Client: A tyrosine stands out at this site on the ABM domain-containing protein from Marinococcus, hydrogen-bonding to the tail of an 85-residue minibinder.

The target is: MTVTIKAFLQAEPGKEEALKAELKKALPPSREEAGCIEYVLYESEAQDGVFIFSEKWEDEEAVQQHIQTEHYQAYRKNTEDLVVSREVYKLQSVE

The starting binder is: GRREREREFLRKYKDDLRILREKYIPVLVPIIKELKGLSREEQLEKLGEILEENIEDEEDRERAKKIIGKLIMAGEMDFFENWLI

A model of the two together, with the target as the first chain:
């Protein structure tokens, strides 16, 4: 069963470009993981510093492998002081 | 409210949380799953034993016990599970 994840991040004021740069670094290596179906970064057009990862994984195992990778750990470490908030939703389709 | 409490928790325990995420993700996922199958009272009663079985370093066990114990008391185990992702 595929796993859909949405991660919402809000930058600390003044750290919007730094946060974006760090989040972008995670894109290529995450997309290269065998279990990755989709890994996209969005930014809000209306609100500076609001970013969303939209992710889809083959299964729960793929998610568990993802969060143990060096690029995931680096993204978490390098952004922990750049964000006001990070909210993650692991989702299933209503239909 | 709840979001403000959660943000304050993350700020207050930033170093502890970073250590747990960086060193113990493979262990924490099964621990969270086992605890969520129990009542809150049972979670508190069994936390020490579960951690002793899964984390060898005493300092890290105490760190995990502190963090997870607070999350159990606050009813925030789902928040913590999602934070790891």
């Amino acid at each position: 069963m595929t796993v859909t994840i949405k991660a919402f991040l809000q930058a600390e004021p003044g750290k919007e470009e730094a946060l974006k740069a760090e989040l972008k670094k995670a894109l290529p290596p995450s997309r290269e993981e065998a279990g990755c179906i989709e890994y996209v970064l969005y930014e809000s057009e209306a609100q500076d510093g609001v970013f969303i990862f939209s992710e889809k994984w083959e299964d729960e195992e793929a998610v568990q492998q993802h969060i143990q990778t060096e690029h995931y750990q680096a993204y978490r470490k390098n952004t922990e002081d750049l964000v006001v908030s990070r909210e993650v939703y692991k989702l299933q389709s209503v239909e | 409210g709840r979001r403000e409490r959660e943000r304050e928790f993350l700020r207050k325990y930033k170093d502890d949380l970073r250590i747990l995420r960086e060193k113990y993700i493979p262990v924490l996922v099964p621990i969270i799953k086992e605890l969520k199958g129990l009542s809150r009272e049972e979670q508190l009663e069994k936390l020490g034993e579960i951690l002793e079985e899964n984390i060898e370093d005493e300092e890290d066990r105490e760190r995990a016990k502190k963090i997870i114990g607070k999350l159990i008391m606050a009813g925030e185990m789902d928040f913590f599970e999602n934070w790891l992702i």

How do they fit together?

Consultant: All structures and outcomes here are computed rather than measured, with each replacement judged from the predicted interface. That tyrosine, target Y72, bonds to the backbone of binder L84 and I85, while the I85 side chain rests against target strand residues I5, V88 and K90. The binder's first helix lays I25, P26 and V29 along a target helix bearing Q64, I67 and Q68. It also supplies salt bridges: R3 to target E87, K14 to D81, and both R18 and R21 to E80. This design is our first reference, meaning the best so far.

Client: What do binder R3→K, R7→I and P26→L do together?

Consultant: They are predicted to destabilize the complex. All lie in the first helix. K3 keeps the bridge to target E87 and L26 still meets Q68, but I7 loses arginine's faint contact with V84 and S85. Binder R21 trades its E80 bridge for a hydrogen bond to Q73, and binder K33 gains a bridge to E60. No single replacement can be blamed.

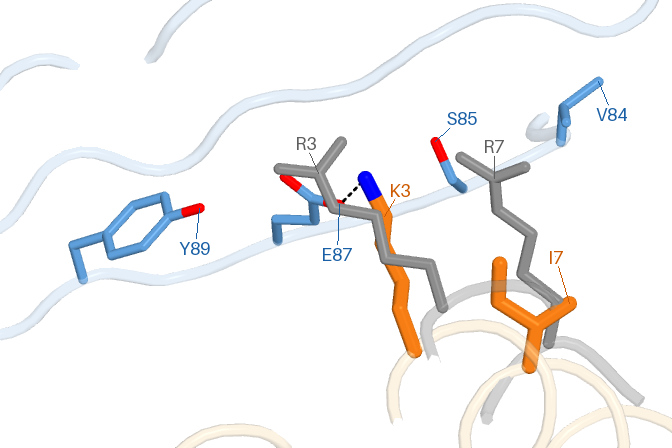
Binder R3→K and R7→I near target V84, S85, E87 and Y89, with old side chains gray, new ones orange and target residues blue. Dashes in these pictures mark polar contacts in a single prediction; the text goes by what most predictions agree on, which may be fewer bonds.

Client: And L84→Y, in the binder's fourth helix?

Consultant: The modelled interaction gets much weaker. Leucine's backbone bonds to target Y72, whereas the variant cannot be placed reliably. Tyrosine offers the same backbone, so I suspect its larger, stiffer side chain fits poorly.

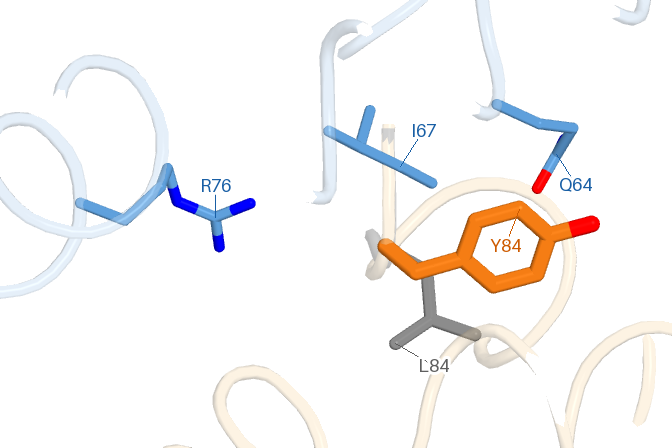
Binder L84→Y beside target Q64, I67 and R76.

Client: What about Y24→H in the first helix?

Consultant: The calculation is essentially indifferent. Neither ring keeps a contact with the target, and the reference retains tyrosine.

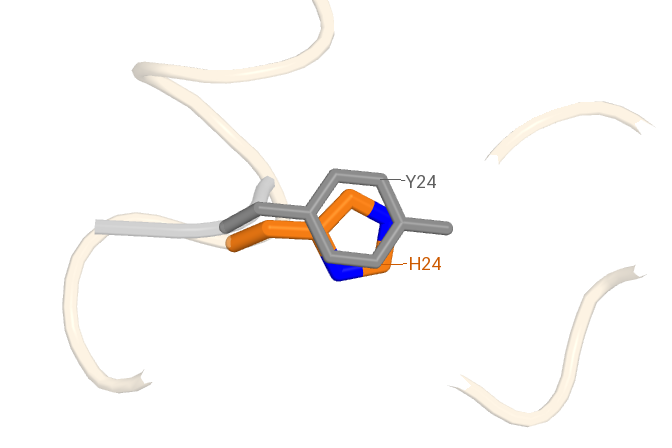
Binder Y24→H, with no target residue near enough to draw.

Client: How does the trial with R3→K, K14→Y and I85→M fare?

Consultant: It is strongly disfavored by the calculation, and no dependable arrangement emerges. Tyrosine cannot reproduce lysine's salt bridge to target D81, and methionine may fit against target I5 and V88 less well than branched isoleucine. Either could matter, but this trial does not separate the replacements.

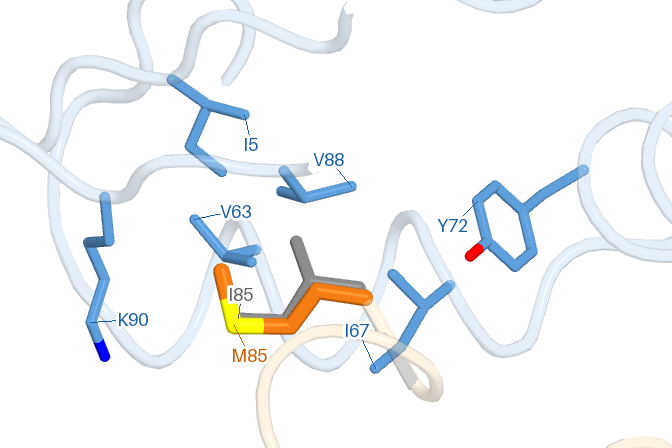
Binder I85→M among target I5, V63, I67, Y72, V88 and K90.

Client: Suppose binder R18→E reverses a charge?

Consultant: The modelled interaction gets weaker. Arginine bridges to target E80; glutamate pairs with target K77 instead but sits near the negative E80. Binder R21 also loses its E80 bridge and engages Q73, while binder I85 loses contact with I5. The new pairing apparently cannot make up for placing acid beside acid.

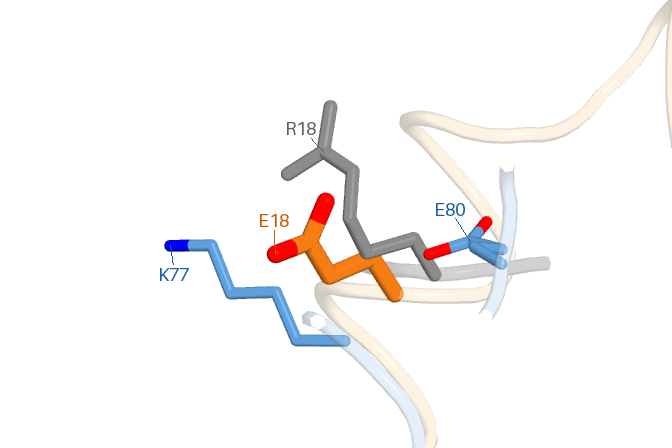
Binder R18→E near target K77 and E80.

Client: What follows from K14→R, R21→A and L84→G?

Consultant: They are predicted to destabilize the complex greatly, leaving the binder's position uncertain. R14 keeps the charge that pairs with target D81, but alanine lacks R21's reach toward R76 and E80, and glycine may loosen the backbone that bonds to Y72. Their individual costs are unknown.

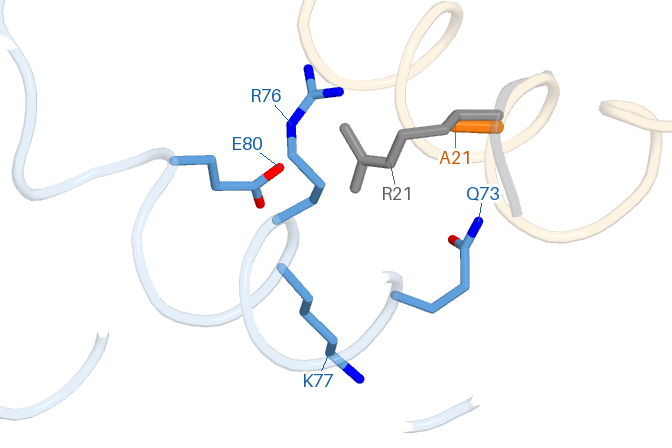
Binder R21→A, laid onto the earlier design's pose, near target Q73, R76, K77 and E80.

Client: And binder R21→F alone?

Consultant: It is disfavored by the calculation. Arginine lies against target R76, despite their like charges, and bridges to E80. With phenylalanine, the new contacts are too uncertain to read. Removing possible repulsion is evidently not enough, and a flexible, polar side chain may suit this charged patch better.

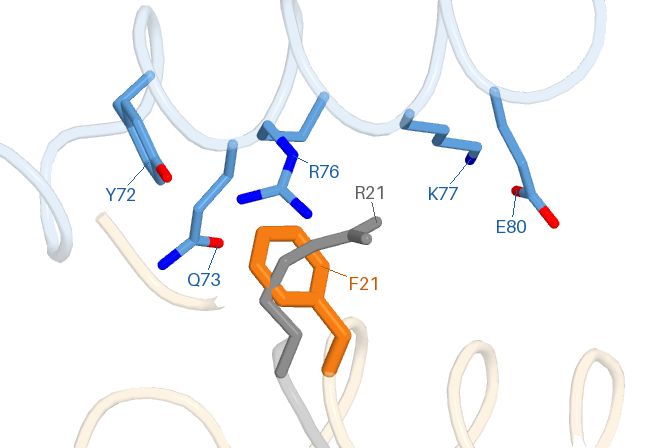
Binder R21→F near target Y72, Q73, R76, K77 and E80.

Client: What does R11→K do in the same helix?

Consultant: Predicted stability stays about level. The positive charge is conserved and neither residue consistently touches the target, so R11 stays.

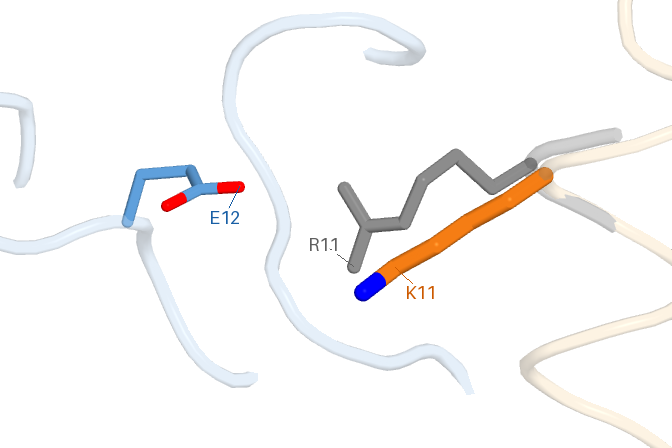
Binder R11→K with target E12.

Client: How about binder I25→E?

Consultant: The modelled interaction becomes far weaker. Isoleucine nestles against target I67 and Q68, while the glutamate variant finds no convincing placement. A likely cause is the cost of stripping water from a charged group beside nonpolar I67.

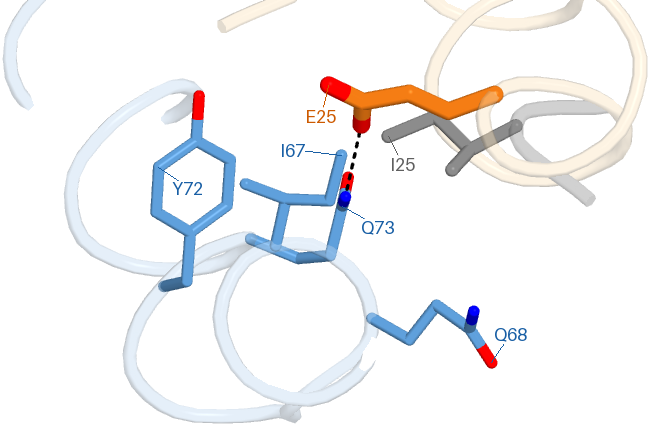
Binder I25→E near target I67, Q68, Y72 and Q73.

Client: What if R21→A, I25→V and L84→F come together?

Consultant: The calculation heavily disfavors them and leaves the docking unresolved. Alanine cannot bridge to target E80, valine offers less bulk to I67 and Q68, and phenylalanine adds a ring to a residue whose backbone bonds to Y72. The result resembles L84→Y, but it does not show that each replacement is harmful.

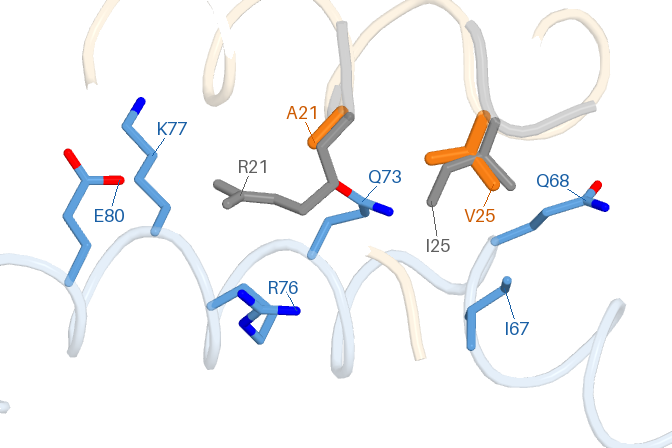
Binder I25→V and R21→A near target I67, Q68, R76 and E80.

Client: And R3→Y, R7→E and K14→L, early in the first helix?

Consultant: They are predicted to destabilize the complex severely, with no trustworthy geometry to inspect. They remove the charges that pair with target E87 and D81, and put an acid where R7 grazes V84 and S85. Losing so much positive charge opposite an acidic surface is a plausible joint cause. The starting design remains the reference.

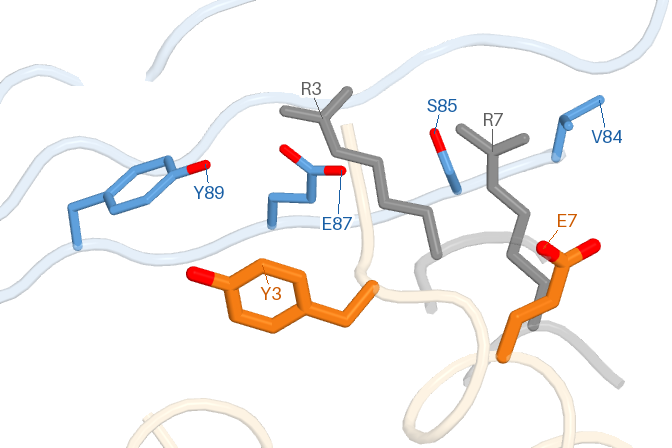
Binder R3→Y and R7→E near target V84, S85, E87 and Y89.

Client: What happens with binder P26→S?

Consultant: It is predicted to stabilize the complex, and this variant becomes the reference. Proline rests against target Q68 while serine only brushes it, so the contacts do not explain the gain. Serine restores the backbone NH that proline lacks and may let the first helix settle better. Leucine would restore it too, but its trial includes other replacements.

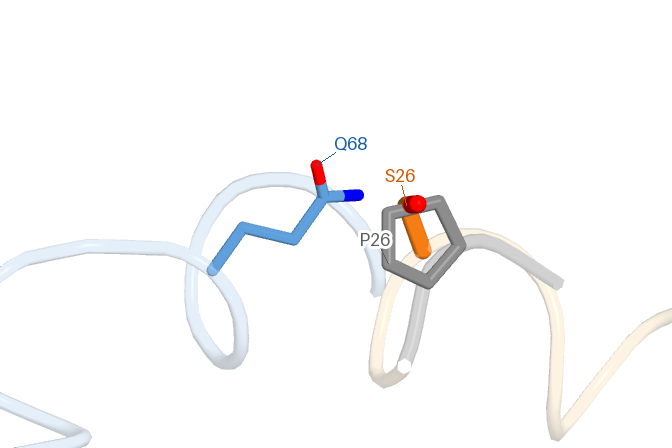
Binder P26→S beside target Q68.

Client: With S26 in place, what does E62→A do?

Consultant: The modelled interaction is about as strong as before. This position in the binder's third helix has no lasting target contact with either side chain, and the replacement is not kept.

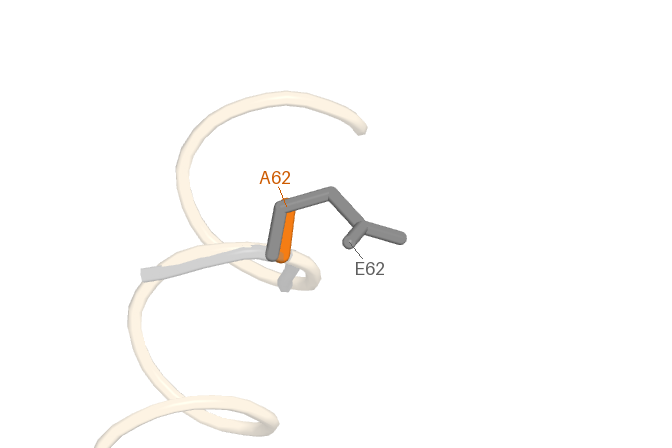
Binder E62→A, with no target residue close enough to show.

Client: And D15→E, in the first helix?

Consultant: The calculation has no clear preference. The longer acid, like the shorter one, makes no regular contact with the target. The reference keeps D15.

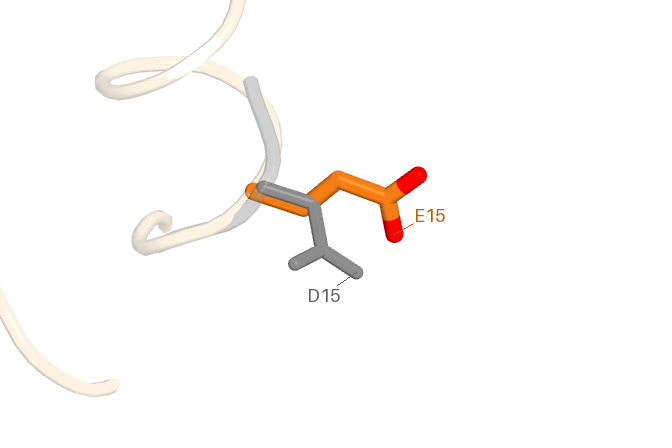
Binder D15→E, with no target residue within drawing range.

Client: How do G1→S, I25→V and P30→E fare?

Consultant: They are favored by the calculation, and all three join S26 in the reference. Valine preserves the packing against target I67 and Q68. Position 1, at the chain's tip, and position 30, in the first helix, have no persistent target contact before or after. Elsewhere, binder V29 gains packing against I67 and binder R18 against E80, although binder K36 approaches the similarly charged K90. Removing another proline may help seat the helix, but no replacement earns the credit alone.

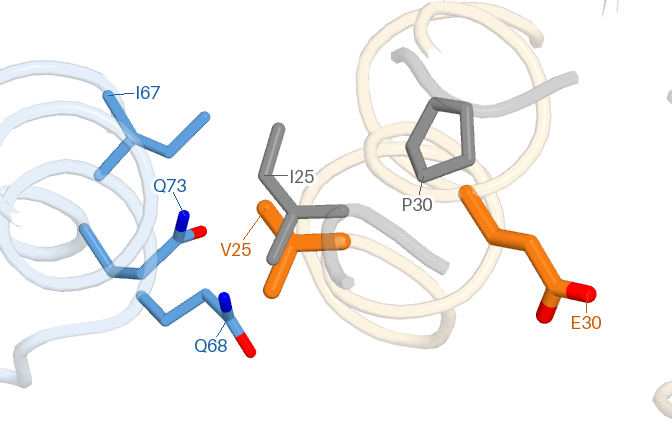
Binder I25→V and P30→E near target I67, Q68 and Q73.

Client: What about I85→K at the binder's C terminus?

Consultant: The modelled interaction weakens sharply. In this reference, isoleucine sits among target I5, V63, I67, V88 and K90. Lysine gains a salt bridge to E60 and a backbone bond to Y72, but loses I67 and V88 and brings its charge near K90. Binder N82 and L84 also lose hydrogen bonds to V88 and R76, respectively. I infer that this largely nonpolar pocket values a hydrophobic fit above an added salt bridge.

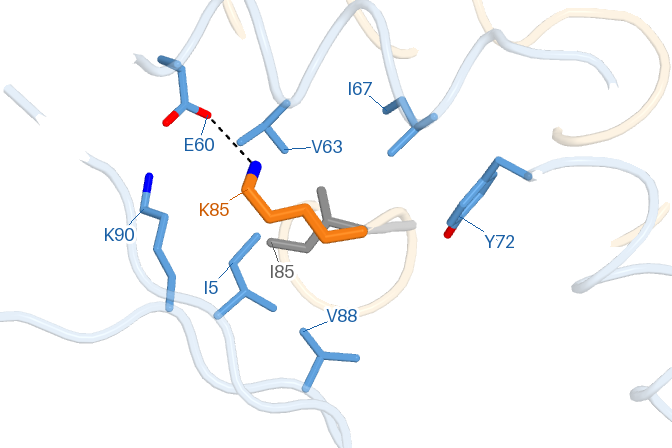
Binder I85→K among target I5, E60, V63, I67, Y72, V88 and K90.

Client: And E22→L, back in the first helix?

Consultant: It is strongly disfavored by the calculation. Glutamate only skims target Q73 and K77, whereas leucine presses against K77, and binder R21 and I85 gain hydrogen bonds to Q73 and Y72. Those additions do not explain the loss. Perhaps an acid better suits an exposed position near positive K77.

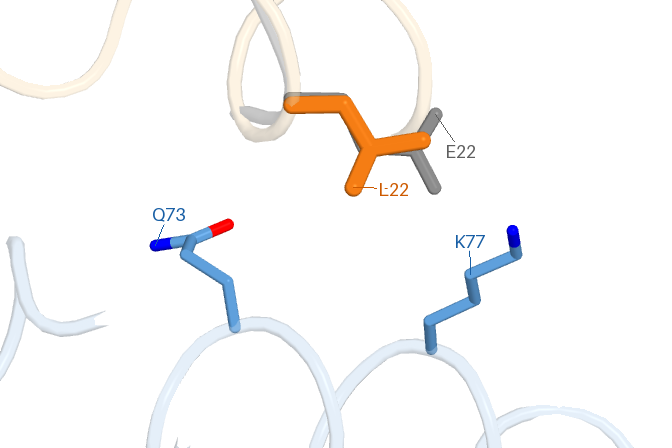
Binder E22→L near target Q73 and K77.

Client: What does I67→V do in the binder's own third helix?

Consultant: Predicted stability is practically unchanged. Neither side chain holds a contact with the target, and the reference stays as it is.

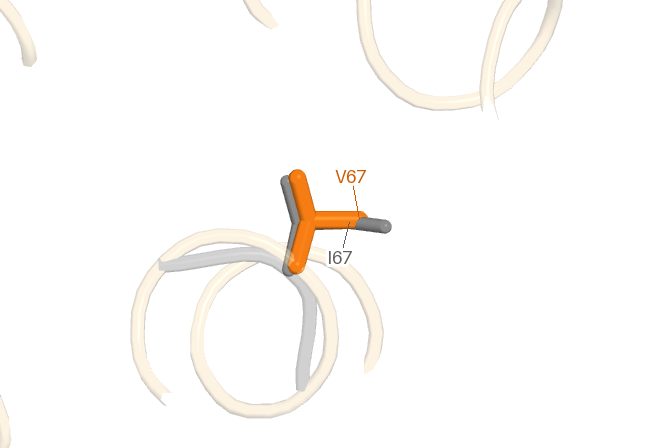
Binder I67→V, with no target residue near enough to appear.

Client: Which design comes out best overall?

Consultant: The one carrying G1→S, I25→V, P26→S and P30→E. Its modelled interaction is far stronger than the starting design's, and its interface is predicted with confidence.

Its sequence is: SRREREREFLRKYKDDLRILREKYVSVLVEIIKELKGLSREEQLEKLGEILEENIEDEEDRERAKKIIGKLIMAGEMDFFENWLI

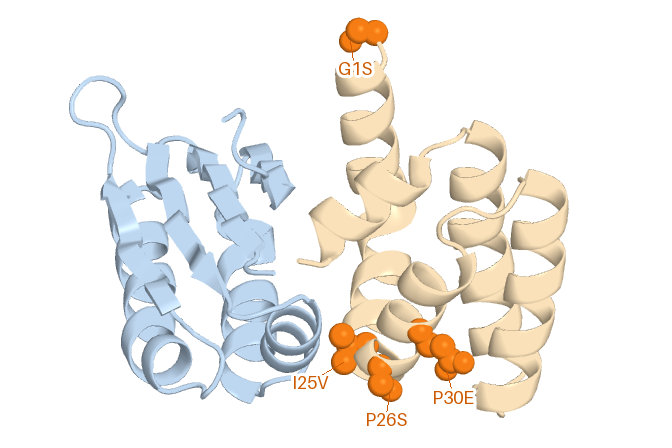
The whole final complex, with the target pale blue, the binder pale orange and side chains that differ from the start as orange spheres.

Client: So what does this target want from a binder?

Consultant: The predictions favor nonpolar packing bordered by positive charge. Binder I85 fills the pocket formed by target I5, V63, I67, V88 and K90, with L84 against target I67 and hydrogen bonds tying binder residues 82 to 85 to target Y72, R76, R86 and V88. Compact hydrophobic side chains at binder 25 and 29 cover target Q64, I67 and Q68. Basic side chains suit binder 3 and 7 opposite E87, 14 opposite D81, and 18 opposite E80, though only 18 is tested alone. Arginine is preferred to phenylalanine at 21, and glutamate to leucine at 22.

The predictions also favor a first helix without its prolines, most directly serine at 26. They argue against an acid at 18 or 25, lysine at 85, an aromatic ring at 84, and stripping positive charge from the first helix. An extra contact is no assurance of a predicted gain, especially when it displaces the packing and charge pairing already there.